Designing a minibinder for an ArpU family phage regulator

A binding site that mixes oily and polar side chains poses a chemical problem: a partner gains by covering the hydrocarbon, but pays for any polar group it strips of water and leaves without a hydrogen bond. The site considered here has that mixture, spread along a helical stretch and a neighboring loop. It belongs to an ArpU family phage transcriptional regulator from Pediococcus.

Target sequence: MDVMTLPKLNEKATGNQVKDFFRREYPRIARLAGKNPTELKSTNIDDMPRAPQYGNHVEDNVIEFSNNQLEYLRVVNAIKGCSMISQQIILYDLIQGYNVGWVSAALKYSPQRYNDLKKYAMNEFADTYEYWSGEDLHVYF

The starting design is a minibinder of 64 residues: SSPMADYVMKMVRQFIAADTPEWLDQALALLKAIEGFKNLSEEQKEQVEELKKEAEARKAAHAQ

This is the structural model for those sequences.
Amino acid sequence: MDVMTLPKLNEKATGNQVKDFFRREYPRIARLAGKNPTELKSTNIDDMPRAPQYGNHVEDNVIEFSNNQLEYLRVVNAIKGCSMISQQIILYDLIQGYNVGWVSAALKYSPQRYNDLKKYAMNEFADTYEYWSGEDLHVYF
Amino acid sequence: SSPMADYVMKMVRQFIAADTPEWLDQALALLKAIEGFKNLSEEQKEQVEELKKEAEARKAAHAQ
Repeated sequence: MDVMTLPKLNEKATGNQVKDFFRREYPRIARLAGKNPTELKSTNIDDMPRAPQYGNHVEDNVIEFSNNQLEYLRVVNAIKGCSMISQQIILYDLIQGYNVGWVSAALKYSPQRYNDLKKYAMNEFADTYEYWSGEDLHVYF
Repeated sequence: SSPMADYVMKMVRQFIAADTPEWLDQALALLKAIEGFKNLSEEQKEQVEELKKEAEARKAAHAQ
């Protein structure tokens, strides 16, 4: 009987959960932060709630805005924490949604090498996103 | 004191740590918004001013 067994990472299922995050959650996180979901960089950060408002409406609006910006920053930091190749794959494939064949050709990788790099990139993002956000996208057997 | 101001300043510190012109502008905008909060203590007002100075100094360093 094993006294202690470390959880075994399911890299394929983790990758699928990261794909779902960028398909279903990231676009809303970006929009709530005032960002275009198809861009990672944005030069527009002056979308503060209009003031003044009586009572706690101004304060609630500032808190909501701050939370939305922080969620977006956590995604940005997680991506920046990945290798440069992984950042490019996340940007072009998962955020901008270009066809995998187009991205692999543009980055000058064979389809098989690209699929390996993409799985790695998605698992690397799961690690960095957990560090920055506390959200766990890993899947274990 | 204002617990809401403390919460927003916690976020501001993370934006300053990101240390880009865009996130520093965001930090400065939030610090300005905090000035309109009710029940700010003198300590909180000092914290806001200290964070503004740090954000502005970092922003100036990026312009060089």

Every structure and every change in binding described here is a computed prediction, and none is a measurement. Each trial mutates the parent sequence, meaning the best design so far, and is judged against it. Mutations are always in the binder.

Trial 1 combines S2→N, in the binder's opening loop, with Y7→M, in its first helix. The starting design has no reliable placement on the target, so neither old residue has contacts to describe. Predicted binding is stronger, and both mutations enter the parent sequence. M7 lies against target I63, while N2 just grazes target E59. A flexible, nonpolar methionine plausibly fits well beside an isoleucine, but the gain cannot be assigned to either mutation alone.

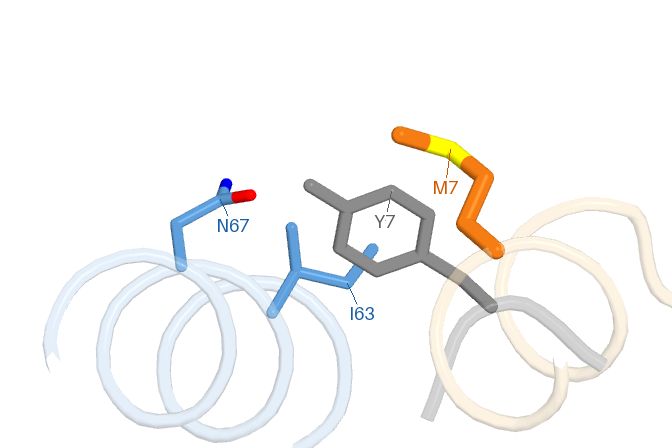
Y7→M is shown with the old side chain in gray, the new one in orange, and target I63 and N67 in blue. Dashes in these pictures mark polar contacts in a single prediction; only those that persist from model to model count as bonds in the text.

Trial 2 makes Q26→N in the second helix, shortening a side chain that rests on target F65. The variant ranks far lower and has no dependable bound position. The amide is kept but sits one carbon closer to the backbone, so lost reach may matter in this parent sequence, though no new contacts are available to confirm it.

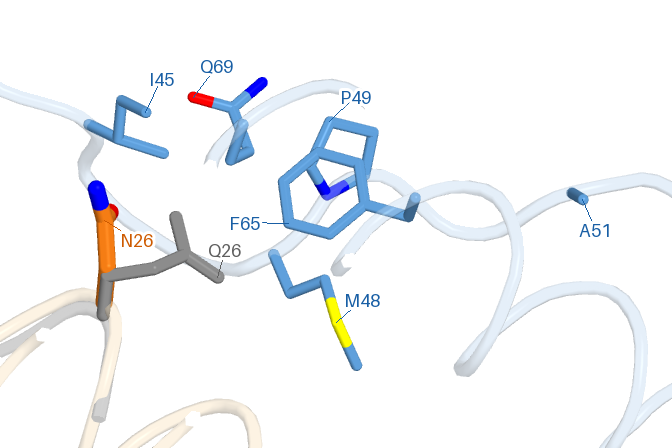
Q26→N is shown with target residues including I45, F65 and Q69.

Trial 3 makes M11→I in the first helix, where methionine touches target S66, N67 and L70. The modelled interaction gets much stronger, and I11 is carried forward. Isoleucine touches the same residues, so the contacts alone do not explain the gain. Its compact, branched side chain may fill the space more snugly and give up less freedom of motion on binding.

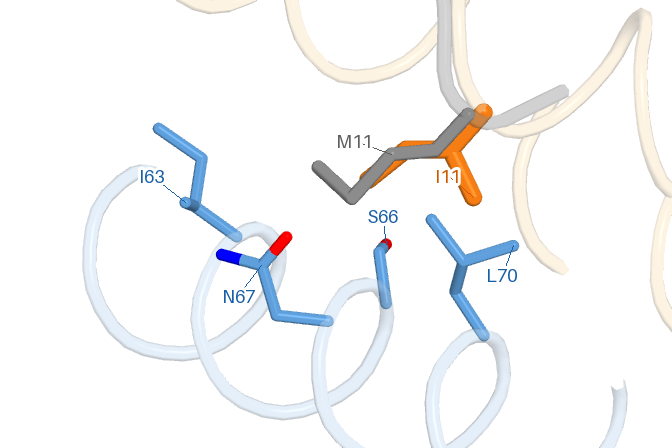
M11→I is shown with target I63, S66, N67 and L70.

Trial 4 moves one helical turn along to Q14→V, replacing a glutamine that leans on target L70. Predicted binding is much weaker, and the binder can no longer be placed with confidence. Valine might seem a natural partner for leucine, but it is probably too short to stand in for glutamine, which can lay its carbons against L70 while leaving its amide in water.

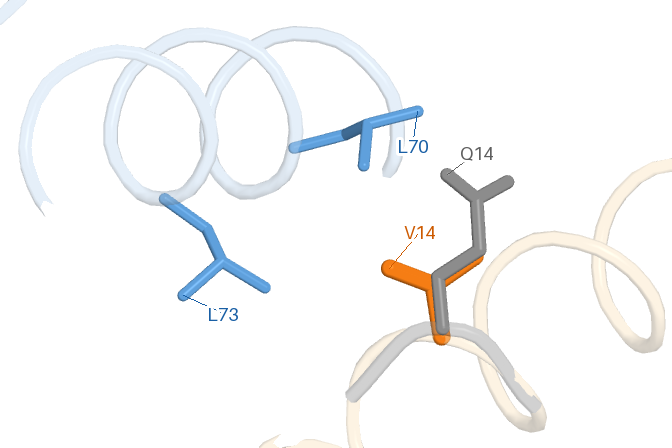
Q14→V is shown with target L70 and L73.

Trial 5 makes W23→I in the second helix, where tryptophan spreads across target Q69, Y72 and L73. The mutation is predicted to destabilize the complex greatly, leaving no well-defined arrangement. The likely lesson is that hydrophobicity is not enough here, since a small aliphatic side chain cannot cover the area of an indole ring.

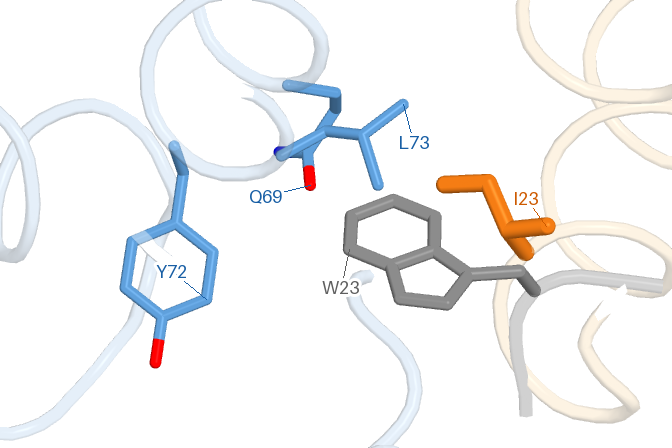
W23→I is shown with target Q69, Y72 and L73.

Trial 6 tests Q26→E, giving the residue beside target F65 a negative charge with little change in shape. This variant ranks far lower, and its position on the target is uncertain. Length cannot be the cause this time. A carboxylate may be too costly to draw out of water next to an aromatic ring.

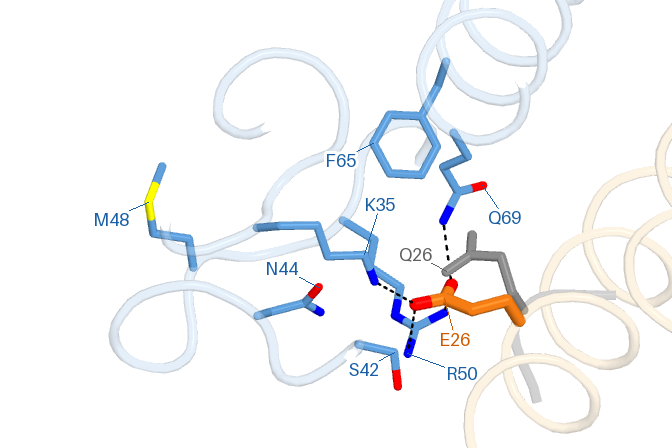
Q26→E is shown with target residues including K35, R50, F65 and Q69.

Trial 7 pairs V8→K in the first helix with E22→W in the second. V8 nestles against target V62 and I63, whereas E22 only brushes target S42. The modelled interaction gets much weaker, and no reliable complex emerges. Putting a charged lysine against branched hydrocarbons is a plausible cause, but the bulky new tryptophan could also contribute.

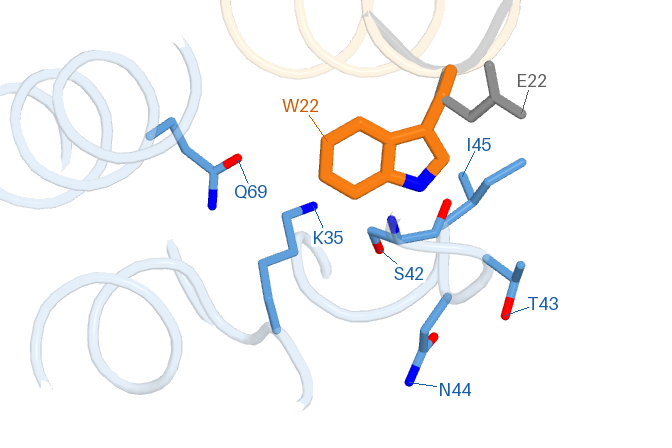
E22→W is overlaid on the parent's pose, with target residues including S42, T43 and N44.

Trial 8 combines W23→F and L31→A, both in the second helix. W23 covers target Q69, Y72 and L73, while L31 has no consistent contact with the target. Predicted binding is far weaker, with no trustworthy placement. The smaller ring may cover too little, or losing the leucine may loosen the binder's own fold, and this trial cannot separate the two.

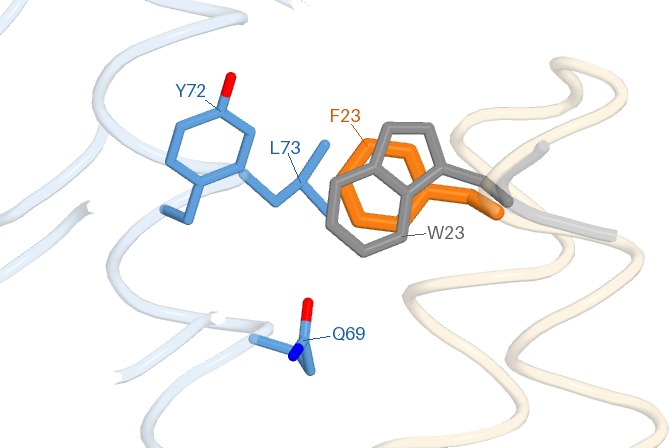
W23→F is shown with target Q69, Y72 and L73.

Trial 9 makes F15→I in the first helix, removing a ring that sits among target Q69, L70 and L73. The design ranks far lower and loses its defined binding position. A flat phenyl ring probably spans this patch in a way that the shorter, branched isoleucine cannot.

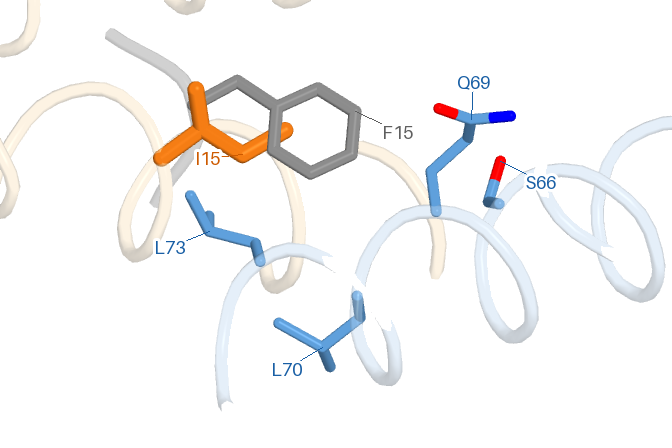
F15→I is shown with target S66, Q69, L70 and L73.

Trial 10 makes I11→V, trimming one carbon from the residue that meets target S66, N67 and L70. This is predicted to destabilize the complex severely. V11 still touches S66 and L70 but no longer reaches N67, and binder Q26 loses its contact with target F65. With both methionine and valine ranking well below isoleucine, the position appears to need a particular shape as well as enough volume.

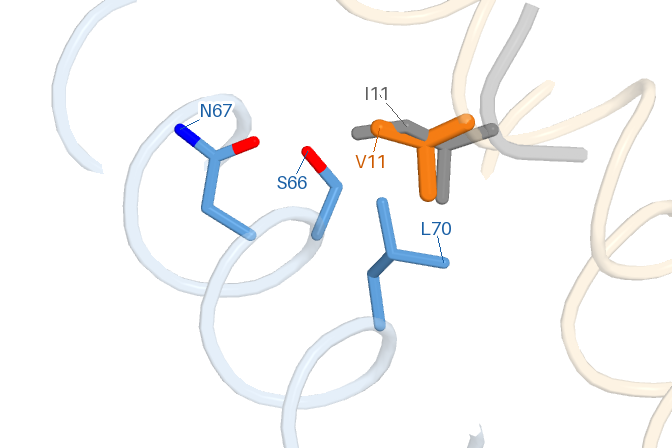
I11→V is shown with target S66, N67 and L70.

Trial 11 joins F15→Y with D25→W. F15 contacts target Q69, L70 and L73, and D25, in the second helix, makes no lasting target contact. The modelled interaction gets far weaker, and the bound arrangement is unresolved. A hydroxyl added to a largely nonpolar contact could be responsible, as could a large aromatic group in place of a charge, or both together.

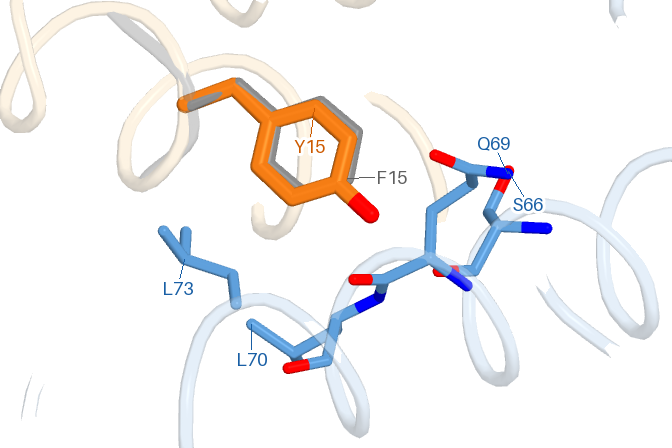
F15→Y is overlaid on the parent's pose, with target S66, Q69, L70 and L73.

Trial 12 makes Q26→S and F37→L. Q26 touches target F65, and F37, in the loop after the second helix, lies against target E59 and V62. The pair ranks far lower, with no convincing fit to the target. Both mutations shrink a contacting side chain, so lost packing is a reasonable guess, although the share of each is unknown.

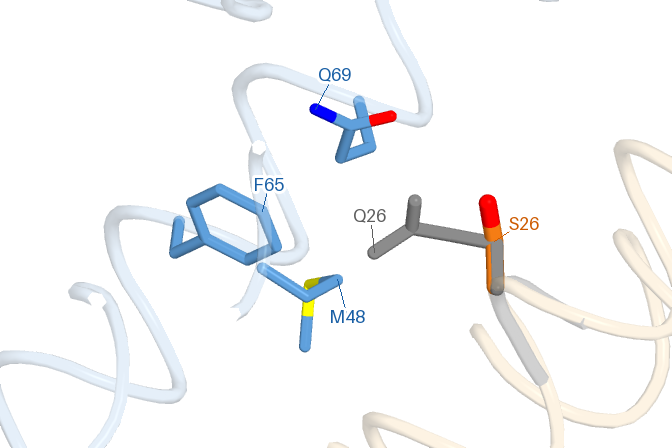
Q26→S is overlaid on the parent's pose, with target M48, F65 and Q69.

Trial 13 makes M4→N near the start of the first helix, where methionine rests against target E59 and I63. The mutation is predicted to stabilize the complex and joins the parent sequence. N4 keeps those contacts and adds a hydrogen bond to E59. Farther away, binder Q26 now hydrogen-bonds to the backbone of target T43, and binder A29 meets target I45. The amide likely suits the glutamate because it can donate a hydrogen bond, which methionine's side chain cannot, and the distant changes suggest that the binder settles a little differently.

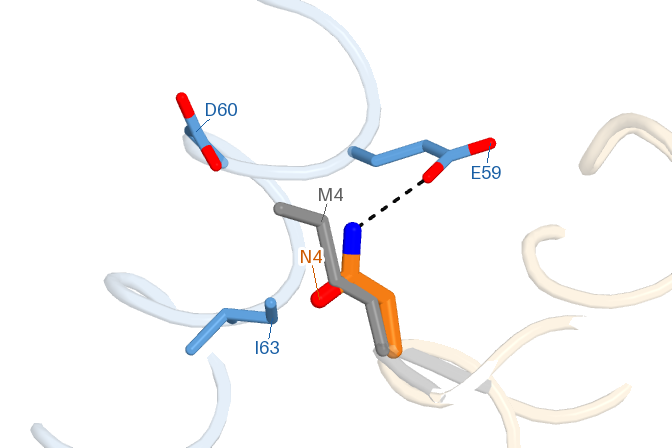
M4→N is shown with target E59, D60 and I63.

Trial 14 tests W23→L. In the current parent sequence, the tryptophan touches target S42 as well as Q69, Y72 and L73. Predicted binding is weaker. L23 retains only the contact with L73, and a new hydrogen bond between binder Q26 and target Q69 evidently does not make up the difference. As with isoleucine, the probable fault is too little coverage.

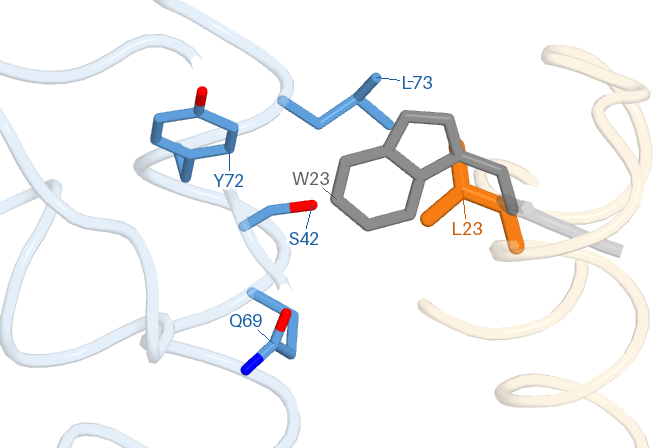
W23→L is shown with target S42, Q69, Y72 and L73.

Trial 15 repeats Q26→N, now that the glutamine is hydrogen-bonded to the backbone of target T43. Predicted binding is essentially unchanged, and the parent sequence keeps Q26. N26 only skims target K35 and Q69, the bond to T43 is gone, and binder A29 parts from target I45. The contacts do not explain why these losses cost so little. The same mutation was very damaging in trial 2, before N4 was present, so N4 may make the complex less dependent on position 26.

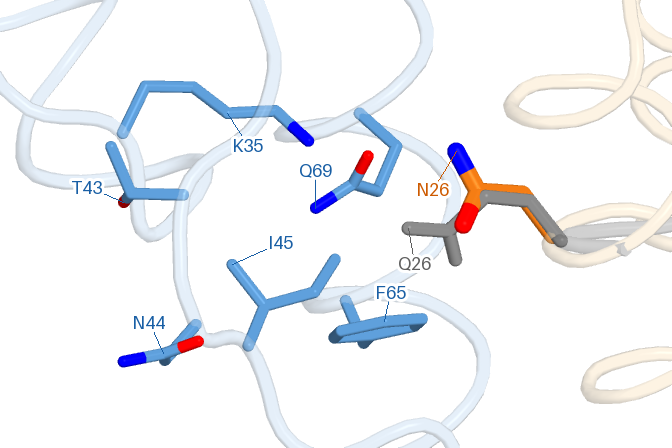
Q26→N is shown with target residues including K35, T43, I45 and Q69.

Trial 16 combines N2→T with F15→L. N2 now forms a hydrogen bond to target E59, and F15 remains against target Q69, L70 and L73. The variant ranks far lower and cannot be reliably positioned. Threonine may fail to reproduce the hydrogen bond, and leucine may not replace the ring, but neither effect is isolated.

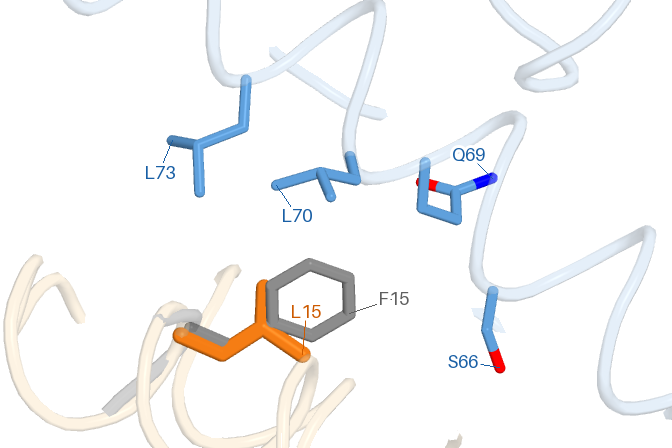
F15→L is overlaid on the parent's pose, with target S66, Q69, L70 and L73.

Trial 17 makes D6→E, lengthening an acidic residue of the first helix that has no persistent target contact. The design ranks about level with the parent sequence, and the mutation is not kept. E6 also stays clear of the target, which is probably why this conservative swap matters little.

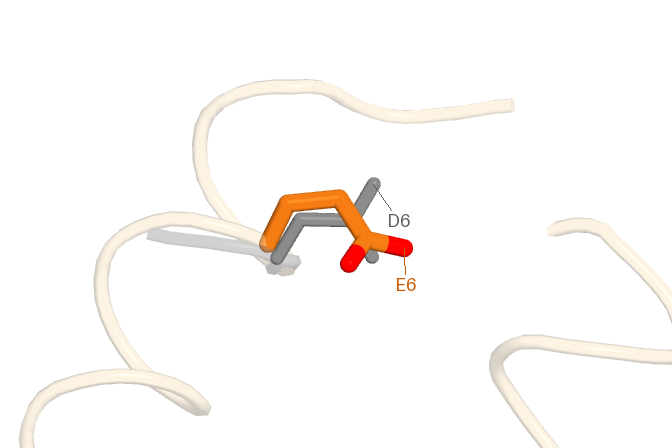
D6→E is shown with no target residue near enough to draw.

Trial 18 tests F15→Y alone, adding a hydroxyl to the ring that touches target Q69, L70 and L73. The modelled interaction gets weaker. Y15 forms a hydrogen bond to the backbone of target S66 and stays against Q69 and L70, but it loses L73, and binder Q26 loses its bond to target T43. The ring may shift to satisfy the hydroxyl, giving up more than the new bond returns.

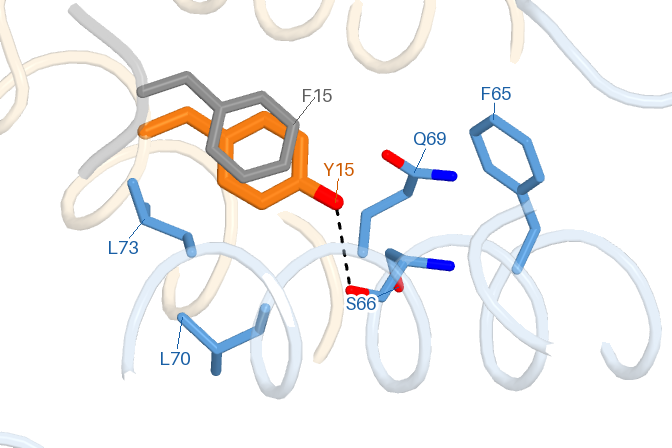
F15→Y is shown with target F65, S66, Q69, L70 and L73.

The best design overall is the one from trial 13, which carries S2→N, M4→N, Y7→M and M11→I. It ranks far higher than the starting design, and its interface is predicted with confidence.

Final sequence: SNPNADMVMKIVRQFIAADTPEWLDQALALLKAIEGFKNLSEEQKEQVEELKKEAEARKAAHAQ

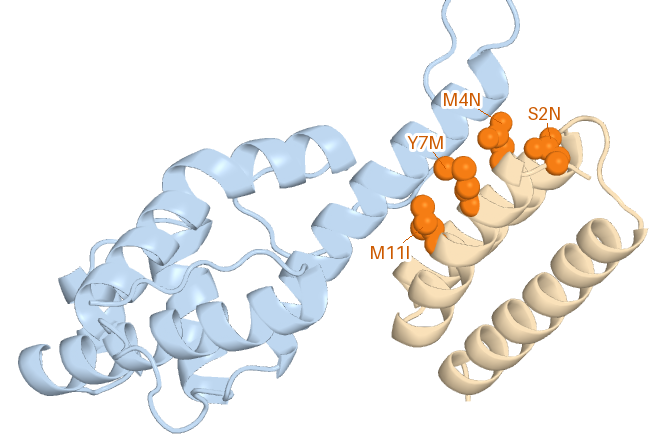
The whole final complex is shown with the target in pale blue, the binder in pale orange, and side chains that differ from the start as orange spheres.

The predictions favor a binder that lays closely fitted nonpolar side chains along the target helix and offers hydrogen bonds at the margins. At one end, target E59 is met by the small amides of binder N2 and N4 and by the backbone of binder K38. Next to it, binder M7, V8, A33 and F37 cover target V62 and I63, and binder L30 meets target F65. In the middle, binder position 11 favors isoleucine over methionine or valine, and position 14 favors glutamine over valine. Around target Q69 and L73, the preference is for broad aromatic rings, phenylalanine at binder position 15 and tryptophan at 23. Binder position 26 suits a neutral amide, with asparagine matching glutamine only when N4 is present.

The predictions argue against shrinking binder residues 11, 14, 15 or 23, adding a hydroxyl at 15, or placing a negative charge at 26. A charge at position 8 is also suspect, though it is tested only alongside another mutation. A new hydrogen bond appears worthwhile on this target when the existing packing survives it.